# Swaps in an antibody Fv against a bacterial DUF551 domain-containing protein

The target was a bacterial DUF551 domain-containing protein, possibly a single domain of it.

Target sequence: MTDWTNPTRKPRAYEPVTVQTEKGEEFHGLCWSKARGEFIEPISNSSAESVIGKITGWRYPDPEPDQTPAP

Starting Fv: VH: QVQLVQSGAEVKKPGASVKVSCKASGYNFTDSSFHWVRQAPGQGLEWMGTIYRDGGTTNYAQKFQGRVSMTRDTSTSTVYMELSSLRYEDTAVYYCARVEATTIRTGGRSTFEYKIYWGQGTLVTVSS VL: QSVLTQPASVSGSPGQSITISCTGTSSDVGDFNYLSWYQQHPGKAPKLMIYEVSKRASGVSSRFSGSKSGNTASLTISGLQAEDEADYYCFSETADTPTVFGGGTKLTVL

Structure prediction before any mutation:
């Protein structure tokens, strides 16, 4: 089940998160910058909200694709 | 339409400093960071550092830590890179590059498009 | 300090496909690094070709494609043309770690 965390609670810095915008869009691969105090888009180093609009929720992504238990 | 214009070529002596400017035209540069990248004659590309849009936050390559300073003048849309204690091996073409991210919205599944704009390069020659 | 290893040169004939490799560590090429490919013709500024491993930049021919496997990223150019003769650089970047270019690969079209 997808549980969105309110942005008043911050994720661990610099780890990838998925965010939801107020328009219900999902964006992957964003992160929290502790130094800037905001979510960022890491390729352009832009404030995430300046690029995608207001963030209303975030979550850590599903377990890594190649992290299935060892055979 | 979008241009990055760098200051002209310079000749400097060892031990001196150089300050290269990079003036951005167009109004959407405010969402961008700027990379400084140099290339010595016949050599590959070398990232020197990045200056971010916000308050002048910077990230410098370890090799240049202590010798490089990157600054921004928002009133003139100009970024600067200053390299001090110049050595012969600092002879290179110095580029600024502006990175932009825009969105391509597709309802519940959206993606990013990236554009990079490069200045024309500034030759800095360190010679006795 | 990170190192991205590329072959010094590669060659191919017009119409063939060639692949340029870029090998690093999991932190340079792995799951969360953003890896790009740049083309540079002599005397000119670099041009972004591929970003996020496999996404073509705006205006880049579909003859260019990118992929990765393990700690090696690859740029593939199909239908090789004389204009593809250039230097190619991989570039790893993230918001919070030092970024680095690969050593570069000279592509010769024979």
């Amino acid at each position: 089940m997808t549980d969105w965390t309110n942005p008043t609670r911050k994720p661990r810095a610099y780890e990838p998160v998925t965010v939801q915008t107020e328009k219900g869009e999902e964006f992957h691969g964003l992160c929290w910058s502790k130094a800037r105090g905001e979510f960022i888009e890491p390729i352009s180093n832009s404030s995430a909200e300046s690029v995608i609009g207001k963030i209303t929720g975030w979550r850590y992504p599903d377990p890594e694709p190649d992290q299935t238990p060892a055979p | 339409q979008v241009q990055l214009v760098q200051s002209g070529a310079e000749v400097k002596k060892p031990g001196a400093s150089v300050k290269v400017s990079c003036k951005a035209s167009g109004y959407n540069f405010t969402d961008s960071s700027f990379h400084w990248v140099r290339q010595a004659p016949g050599q590959g590309l070398e990232w020197m550092g990045t200056i971010y849009r916000d308050g002048g936050t910077t990230n410098y390559a370890q090799k240049f830590q202590g010798r490089v300073s990157m600054t921004r003048d928002t009133s003139t849309s100009t970024v600067y890179m200053e390299l001090s204690s110049l050595r012969y091996e600092d002879t290179a073409v110095y580029y600024c590059a502006r990175v932009e991210a825009t969105t391509i919205r597709t309802g519940g599944r959206s993606t990013f498009e990236y554009k990079i704009y490069w200045g024309q390069g500034t030759l800095v020659t360190v010679s006795s | 300090q990170s190192v991205l290893t590329q072959p010094a040169s590669v060659s191919g004939s017009p119409g063939q496909s060639i692949t340029i490799s870029c090998t690093g560590t999991s932190s340079d090429v792995g799951d969360f690094n953003y890896l790009s490919w740049y083309q540079q013709h002599p005397g000119k500024a670099p041009k972004l070709m591929i970003y996020e491993v496999s996404k073509r930049a705006s205006g880049v021919s579909s003859r260019f494609s990118g992929s990765k496997s393990g700690n090696t990223a690859s740029l593939t150019i199909s239908g090789l043309q004389a204009e593809d003769e250039a230097d190619y650089y991989c570039f790893s970047e993230t918001a919070d770690t030092p970024t680095v270019f690969g050593g570069g690969t000279k592509l010769t079209v024979l």

The site comprised target strands carrying E25 to H28, L30 and E41, loops carrying Y14, A35 and P42 to S44, and helical V51 and I52. Numbering runs sequentially along each chain rather than by an antibody scheme. All structures and binding effects here were computed, not measured.

## 1. Heavy-chain S33N + Y114K, light-chain T94V

Heavy-chain S33 hydrogen-bonded to the target's S44 backbone, and Y114 hydrogen-bonded to target E41 while packing against E41 and I43. Light-chain T94 grazed target P42. Predicted affinity rose sharply, and all three swaps were carried forward.

In a shifted pose, N33 retained the backbone bond, K114 lay against I43, and V94 met target Y14. Heavy-chain S110 and T111 gained bonds to the target's H28 backbone. A better-seated CDR-H3 may explain the gain, though no single swap could be credited.

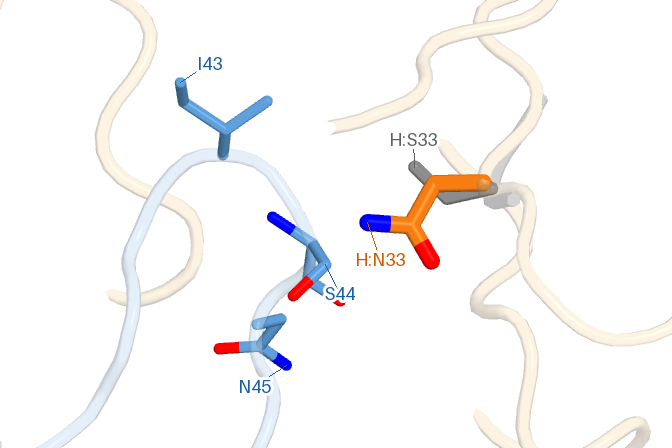
Heavy-chain S33N near target I43, S44 and N45, with the old binder laid onto the new pose (old side chain gray, new orange, target blue). In every panel, a dashed line is a polar contact in that particular model; the text counts only contacts that most of the models share.

## 2. Heavy-chain T103N, light-chain D96V

Heavy-chain T103 only brushed target F27, whereas light-chain D96 hydrogen-bonded to target Y14 and S33 and packed against Y14 and A35. The mutant ranked far lower than the best design so far. It yielded no reliable pose. Valine cannot form aspartate's side-chain hydrogen bonds, a plausible cause, although T103N may have contributed.

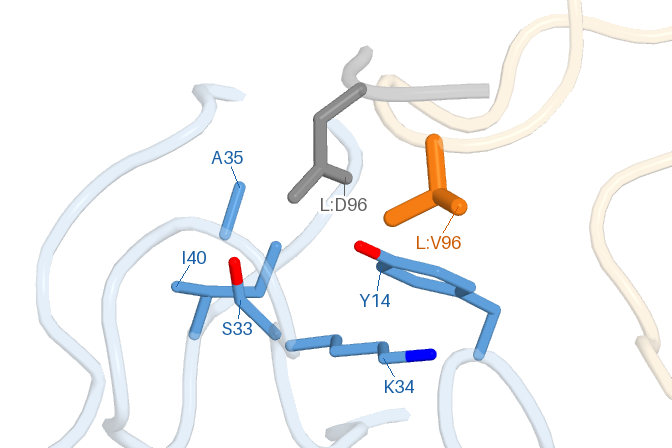
Light-chain D96V near target Y14, S33 and A35, with the mutant laid onto the earlier design's pose.

## 3. Heavy-chain R109K + T111D, light-chain D96A

Heavy-chain R109 sat near the target's like-charged R59, and T111 bonded to the target's H28 backbone. Light-chain D96 held target Y14 and S33. The combination was predicted to be very damaging.

K109 formed a salt bridge with target E26, but D111 and A96 merely packed against H28 and Y14, respectively. The lost hydrogen bonds apparently outweighed the new charge pair.

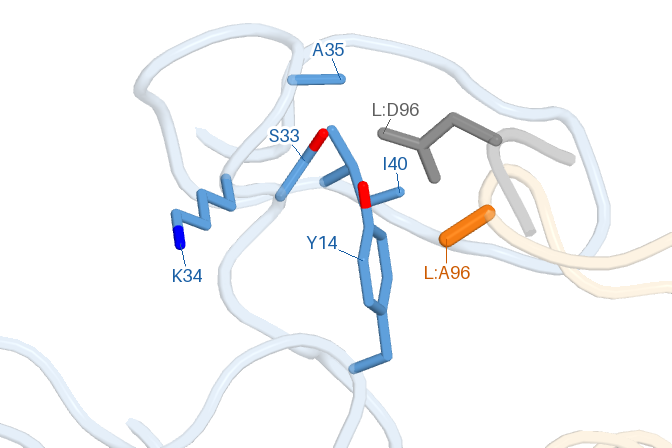
Light-chain D96A beside target Y14, S33 and A35.

## 4. Heavy-chain A101V, light-chain K55H + D96N

Heavy-chain A101 rested on target I43, light-chain K55 skimmed target H28, and light-chain D96 bonded to target Y14 and S33. These swaps were expected to hurt badly. The complex could not be modeled confidently. Asparagine preserves aspartate's size but not its charge, which might matter here; valine might also have crowded I43.

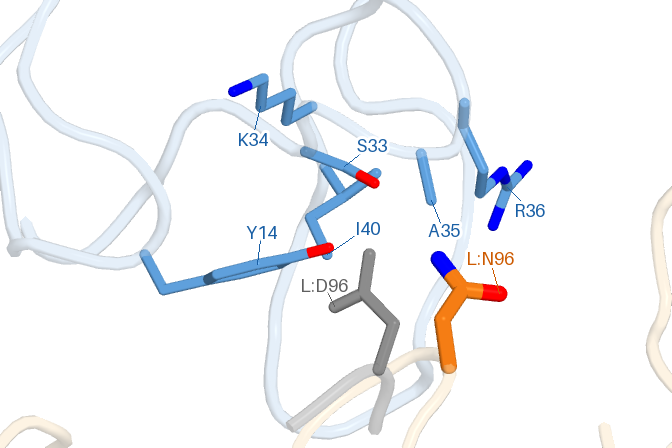
Light-chain D96N beside target Y14, S33 and A35.

## 5. Heavy-chain R105L, light-chain S54G

Neither heavy-chain R105 nor light-chain S54 touched the target consistently in the best design so far. Predicted affinity fell steeply. No dependable pose emerged, and the contacts did not explain why.

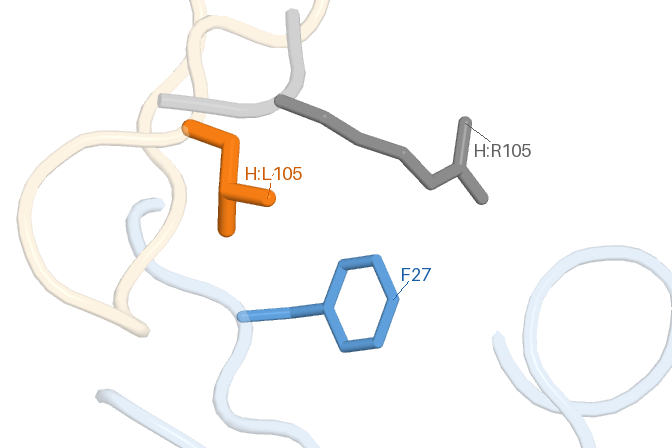
Heavy-chain R105L near target F27.

## 6. Heavy-chain V99K, light-chain S58R

Heavy-chain V99 lay at the edge of target I43, and light-chain S58 had no lasting target contact. The pair was predicted to be strongly harmful, and the binder's placement became uncertain. A long, charged lysine may have fitted poorly at the base of CDR-H3, though its effect was not separated from that of S58R.

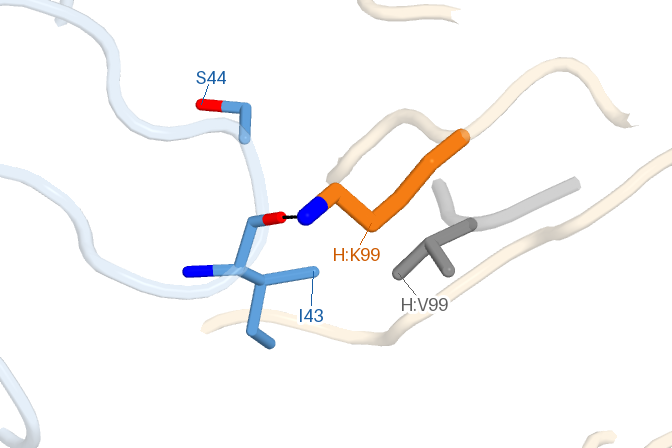
Heavy-chain V99K near target I43 and S44.

## 7. Heavy-chain S110G, light-chain T99S

Heavy-chain S110 made backbone-to-backbone hydrogen bonds with target E26 and H28 and packed against F27. Light-chain T99 had no regular target contact. The mutant ranked higher and became the best design so far.

G110 preserved those bonds, while S99 still made no stable contact. Heavy-chain G108 gained a backbone bond to E26 and R105 settled against F27, although T111 lost its bond to H28. Glycine may have let the loop pair more closely with the target strand.

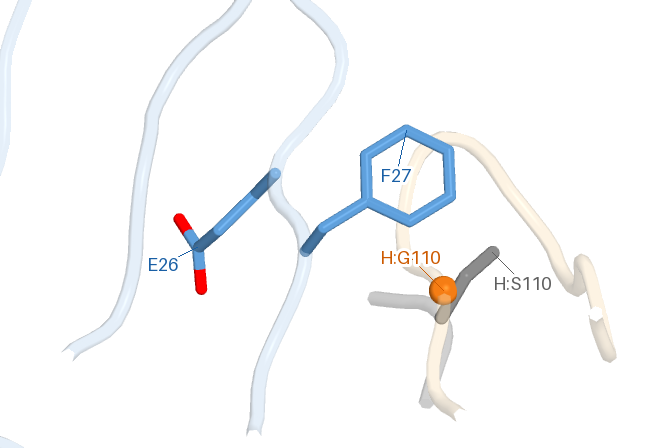
Heavy-chain S110G beside target E26 and F27.

## 8. Heavy-chain F112Y + K114N

Heavy-chain F112 nestled among target F27, L30, E41 and I52, and K114 leaned on target I43. Swapping both was predicted to be highly damaging. No trustworthy pose was found. Tyrosine's hydroxyl may have been unwelcome in this largely nonpolar pocket, and the shorter asparagine may have missed I43.

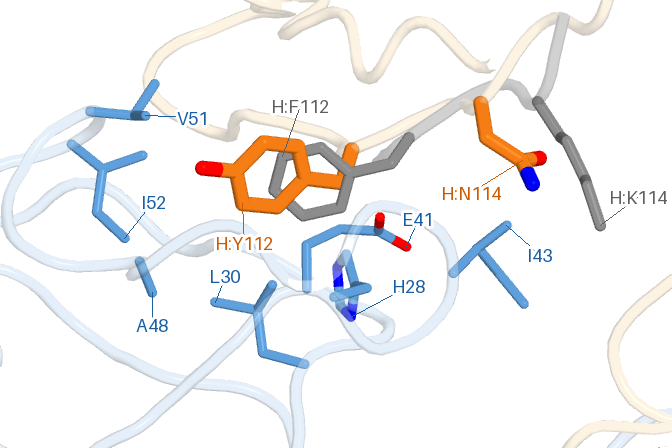
Heavy-chain F112Y + K114N among target L30, E41, I43 and I52.

## 9. Heavy-chain F112L, light-chain F32R + E52R

Heavy-chain F112 occupied the pocket by target F27 and L30. Light-chain F32 packed against target Y14 and E15, and E52 brushed target I43. Predicted affinity fell markedly, with no convincing pose. Leucine may have underfilled the pocket, but the added arginines, one replacing an aromatic contact, could equally have been responsible.

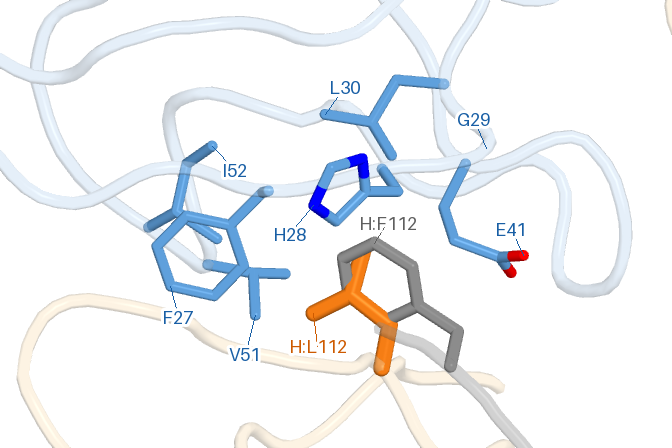
Heavy-chain F112L among target F27, L30, E41 and I52.

## 10. Heavy-chain A101Y + R105D

Heavy-chain A101 touched target I43, while R105 now formed a salt bridge with target E25 and packed against F27. The mutant ranked much lower. Its pose was unresolved. Tyrosine was possibly too bulky beside I43, and aspartate could have repelled E25.

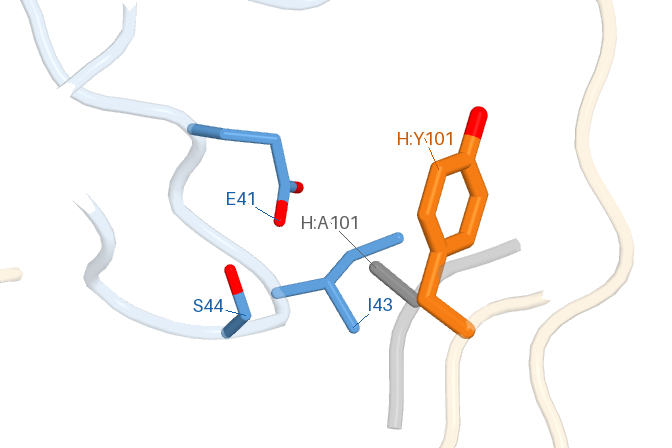
Heavy-chain A101Y near target E41, I43 and S44, with the mutant laid onto the earlier design's pose.

## 11. Heavy-chain N33H + G110I, light-chain Y34H

Heavy-chain N33 bonded to the target's S44 backbone, and G110 to those of E26 and H28. Light-chain Y34 bonded to the target's Y14 backbone and packed against Y14 and P42. The set was expected to hurt considerably.

H33 maintained its bond, but H34 retained only P42. I110 packed against target E25 and F27, while both it and heavy-chain G108 lost their bonds to E26. Weaker strand pairing and the lost hold on Y14 were likely costs.

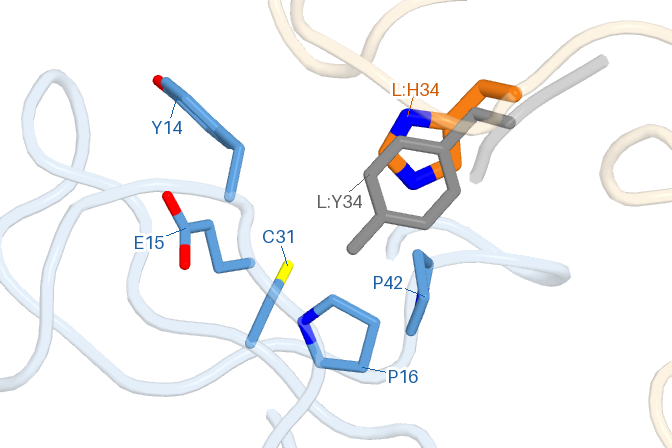
Light-chain Y34H beside target Y14, P16 and P42.

## 12. Heavy-chain Y52R + A101G, light-chain A95K

Heavy-chain Y52 packed against target N45, heavy-chain A101 against target I43, and light-chain A95 against target Y14. Predicted affinity fell. K95 still reached Y14, but R52 only grazed N45, and G101 made faint contact with target E41, I43 and S44. Looser packing probably accounted for the decline.

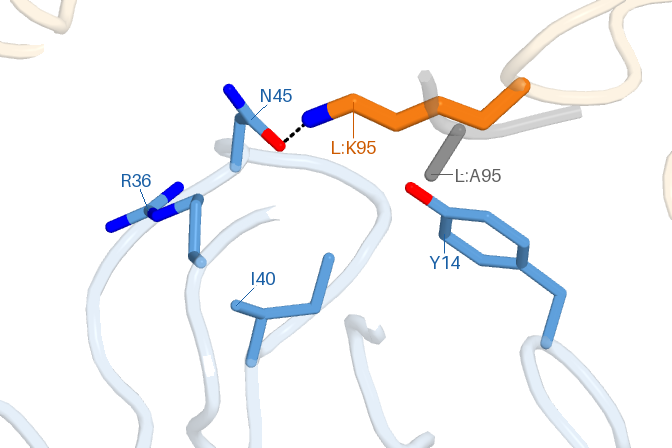
Light-chain A95K near target Y14, R36 and I40.

## 13. Heavy-chain V99W + G108A, light-chain Y51G

Heavy-chain V99 skimmed target I43, and G108 bonded to the target's E26 backbone. Light-chain Y51, a framework residue, packed against I43. Together the swaps were predicted to be very harmful.

W99 packed against I43 and bonded to its backbone, and A108 retained the E26 bond. However, G51 lost contact, and light-chain Y34 and A95 stopped packing against target Y14. Tryptophan apparently did not make up for the light chain's losses.

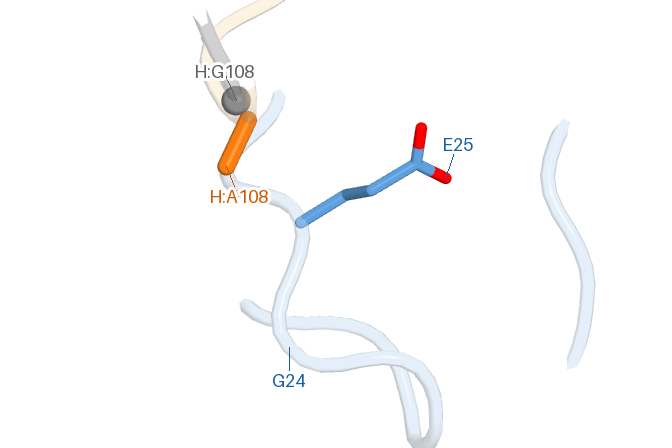
Heavy-chain G108A near target G24 and E25.

## 14. Heavy-chain A101S + R105M

Heavy-chain A101 sat against target I43, and R105 paired with target E25 while touching F27. The mutant was predicted to be advantageous, and both swaps were kept.

S101 hydrogen-bonded to target E41 and packed against I43 and S44, suggesting that a small hydroxyl suited this spot. M105 lay across E25 and F27, so the salt bridge seemed dispensable. The swaps' separate shares were unknown.

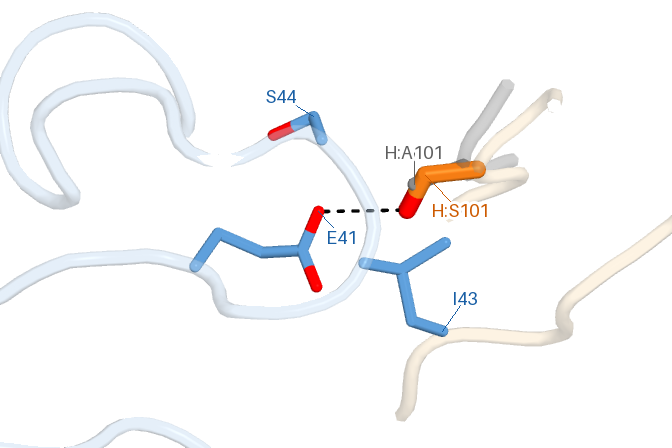
Heavy-chain A101S beside target E41, I43 and S44.

## 15. Heavy-chain D54N + E100D + G110F

Heavy-chain D54 had no persistent target contact, E100 brushed target I43, and G110 paired with the target's E26 and H28 backbone. The mutant ranked far below the best design so far.

The pose shifted, with N54 grazing target R36 and D100 still grazing I43. F110 retained the backbone bonds and packed against target E25 and F27, but heavy-chain M105 lost F27, G108 lost E26, and S101 lost S44. The ring may have displaced its neighbors, consistent with G110I.

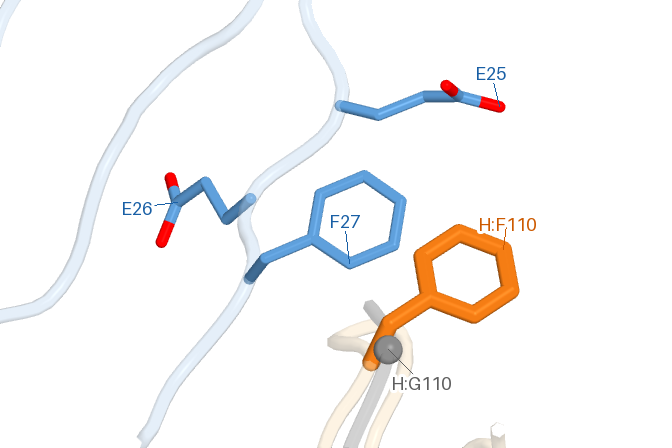
Heavy-chain G110F beside target E25, E26 and F27.

## 16. Heavy-chain V99L + S101N, light-chain D96L

Heavy-chain V99 lightly touched target I43, and S101 bonded to target E41 while packing against I43 and S44. Light-chain D96 bonded to target Y14 and S33. Predicted affinity fell greatly, and no pose was credible. Leucine could not reproduce D96's side-chain bonds, and the larger heavy-chain residues may have crowded I43.

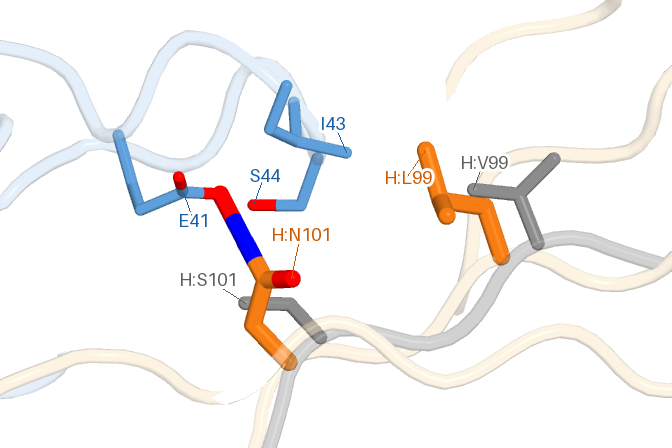
Heavy-chain S101N + V99L near target E41, I43 and S44.

## The final design and what the target favors

Mutant 14 was the best overall, with a confidently modeled interface and predicted affinity far above the start. It carried heavy-chain S33N + A101S + R105M + S110G + Y114K and light-chain T94V + T99S.

Final Fv: VH: QVQLVQSGAEVKKPGASVKVSCKASGYNFTDSNFHWVRQAPGQGLEWMGTIYRDGGTTNYAQKFQGRVSMTRDTSTSTVYMELSSLRYEDTAVYYCARVESTTIMTGGRGTFEKKIYWGQGTLVTVSS VL: QSVLTQPASVSGSPGQSITISCTGTSSDVGDFNYLSWYQQHPGKAPKLMIYEVSKRASGVSSRFSGSKSGNTASLTISGLQAEDEADYYCFSEVADTPSVFGGGTKLTVL

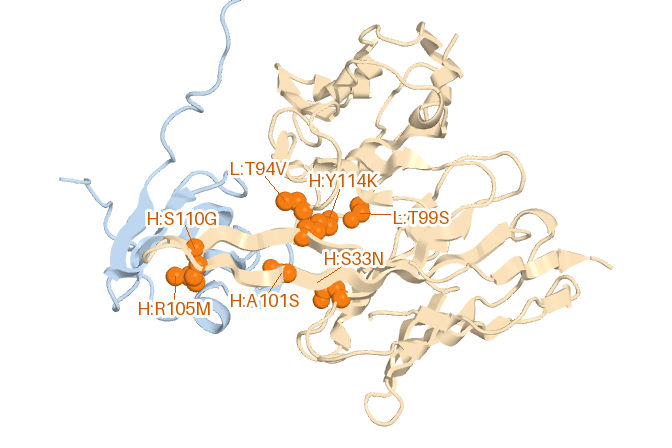
The final complex, with the target pale blue, the binder pale orange, and side chains differing from the start as orange spheres.

Because swaps were always combined, these preferences are inferences. The predictions favored a CDR-H3 whose backbone paired with target E26 and H28 through heavy-chain G108 and G110, with F112 filling the pocket formed by target F27, L30, E41 and I52. They favored a small hydroxyl at heavy-chain 101 for target E41, M105 across target E25 and F27, K114 against target I43, and N33 bonded to the target's S44 backbone. On the light chain, they favored aromatic Y34 and nonpolar V94 against target Y14, with D96 bonding to target Y14 and S33.

The predictions argued against side chains larger than valine at heavy-chain 99, larger than serine at 101, or bulky at 110. They also disfavored replacing heavy-chain F112 or light-chain D96, even conservatively, and adding packing at the expense of existing hydrogen bonds.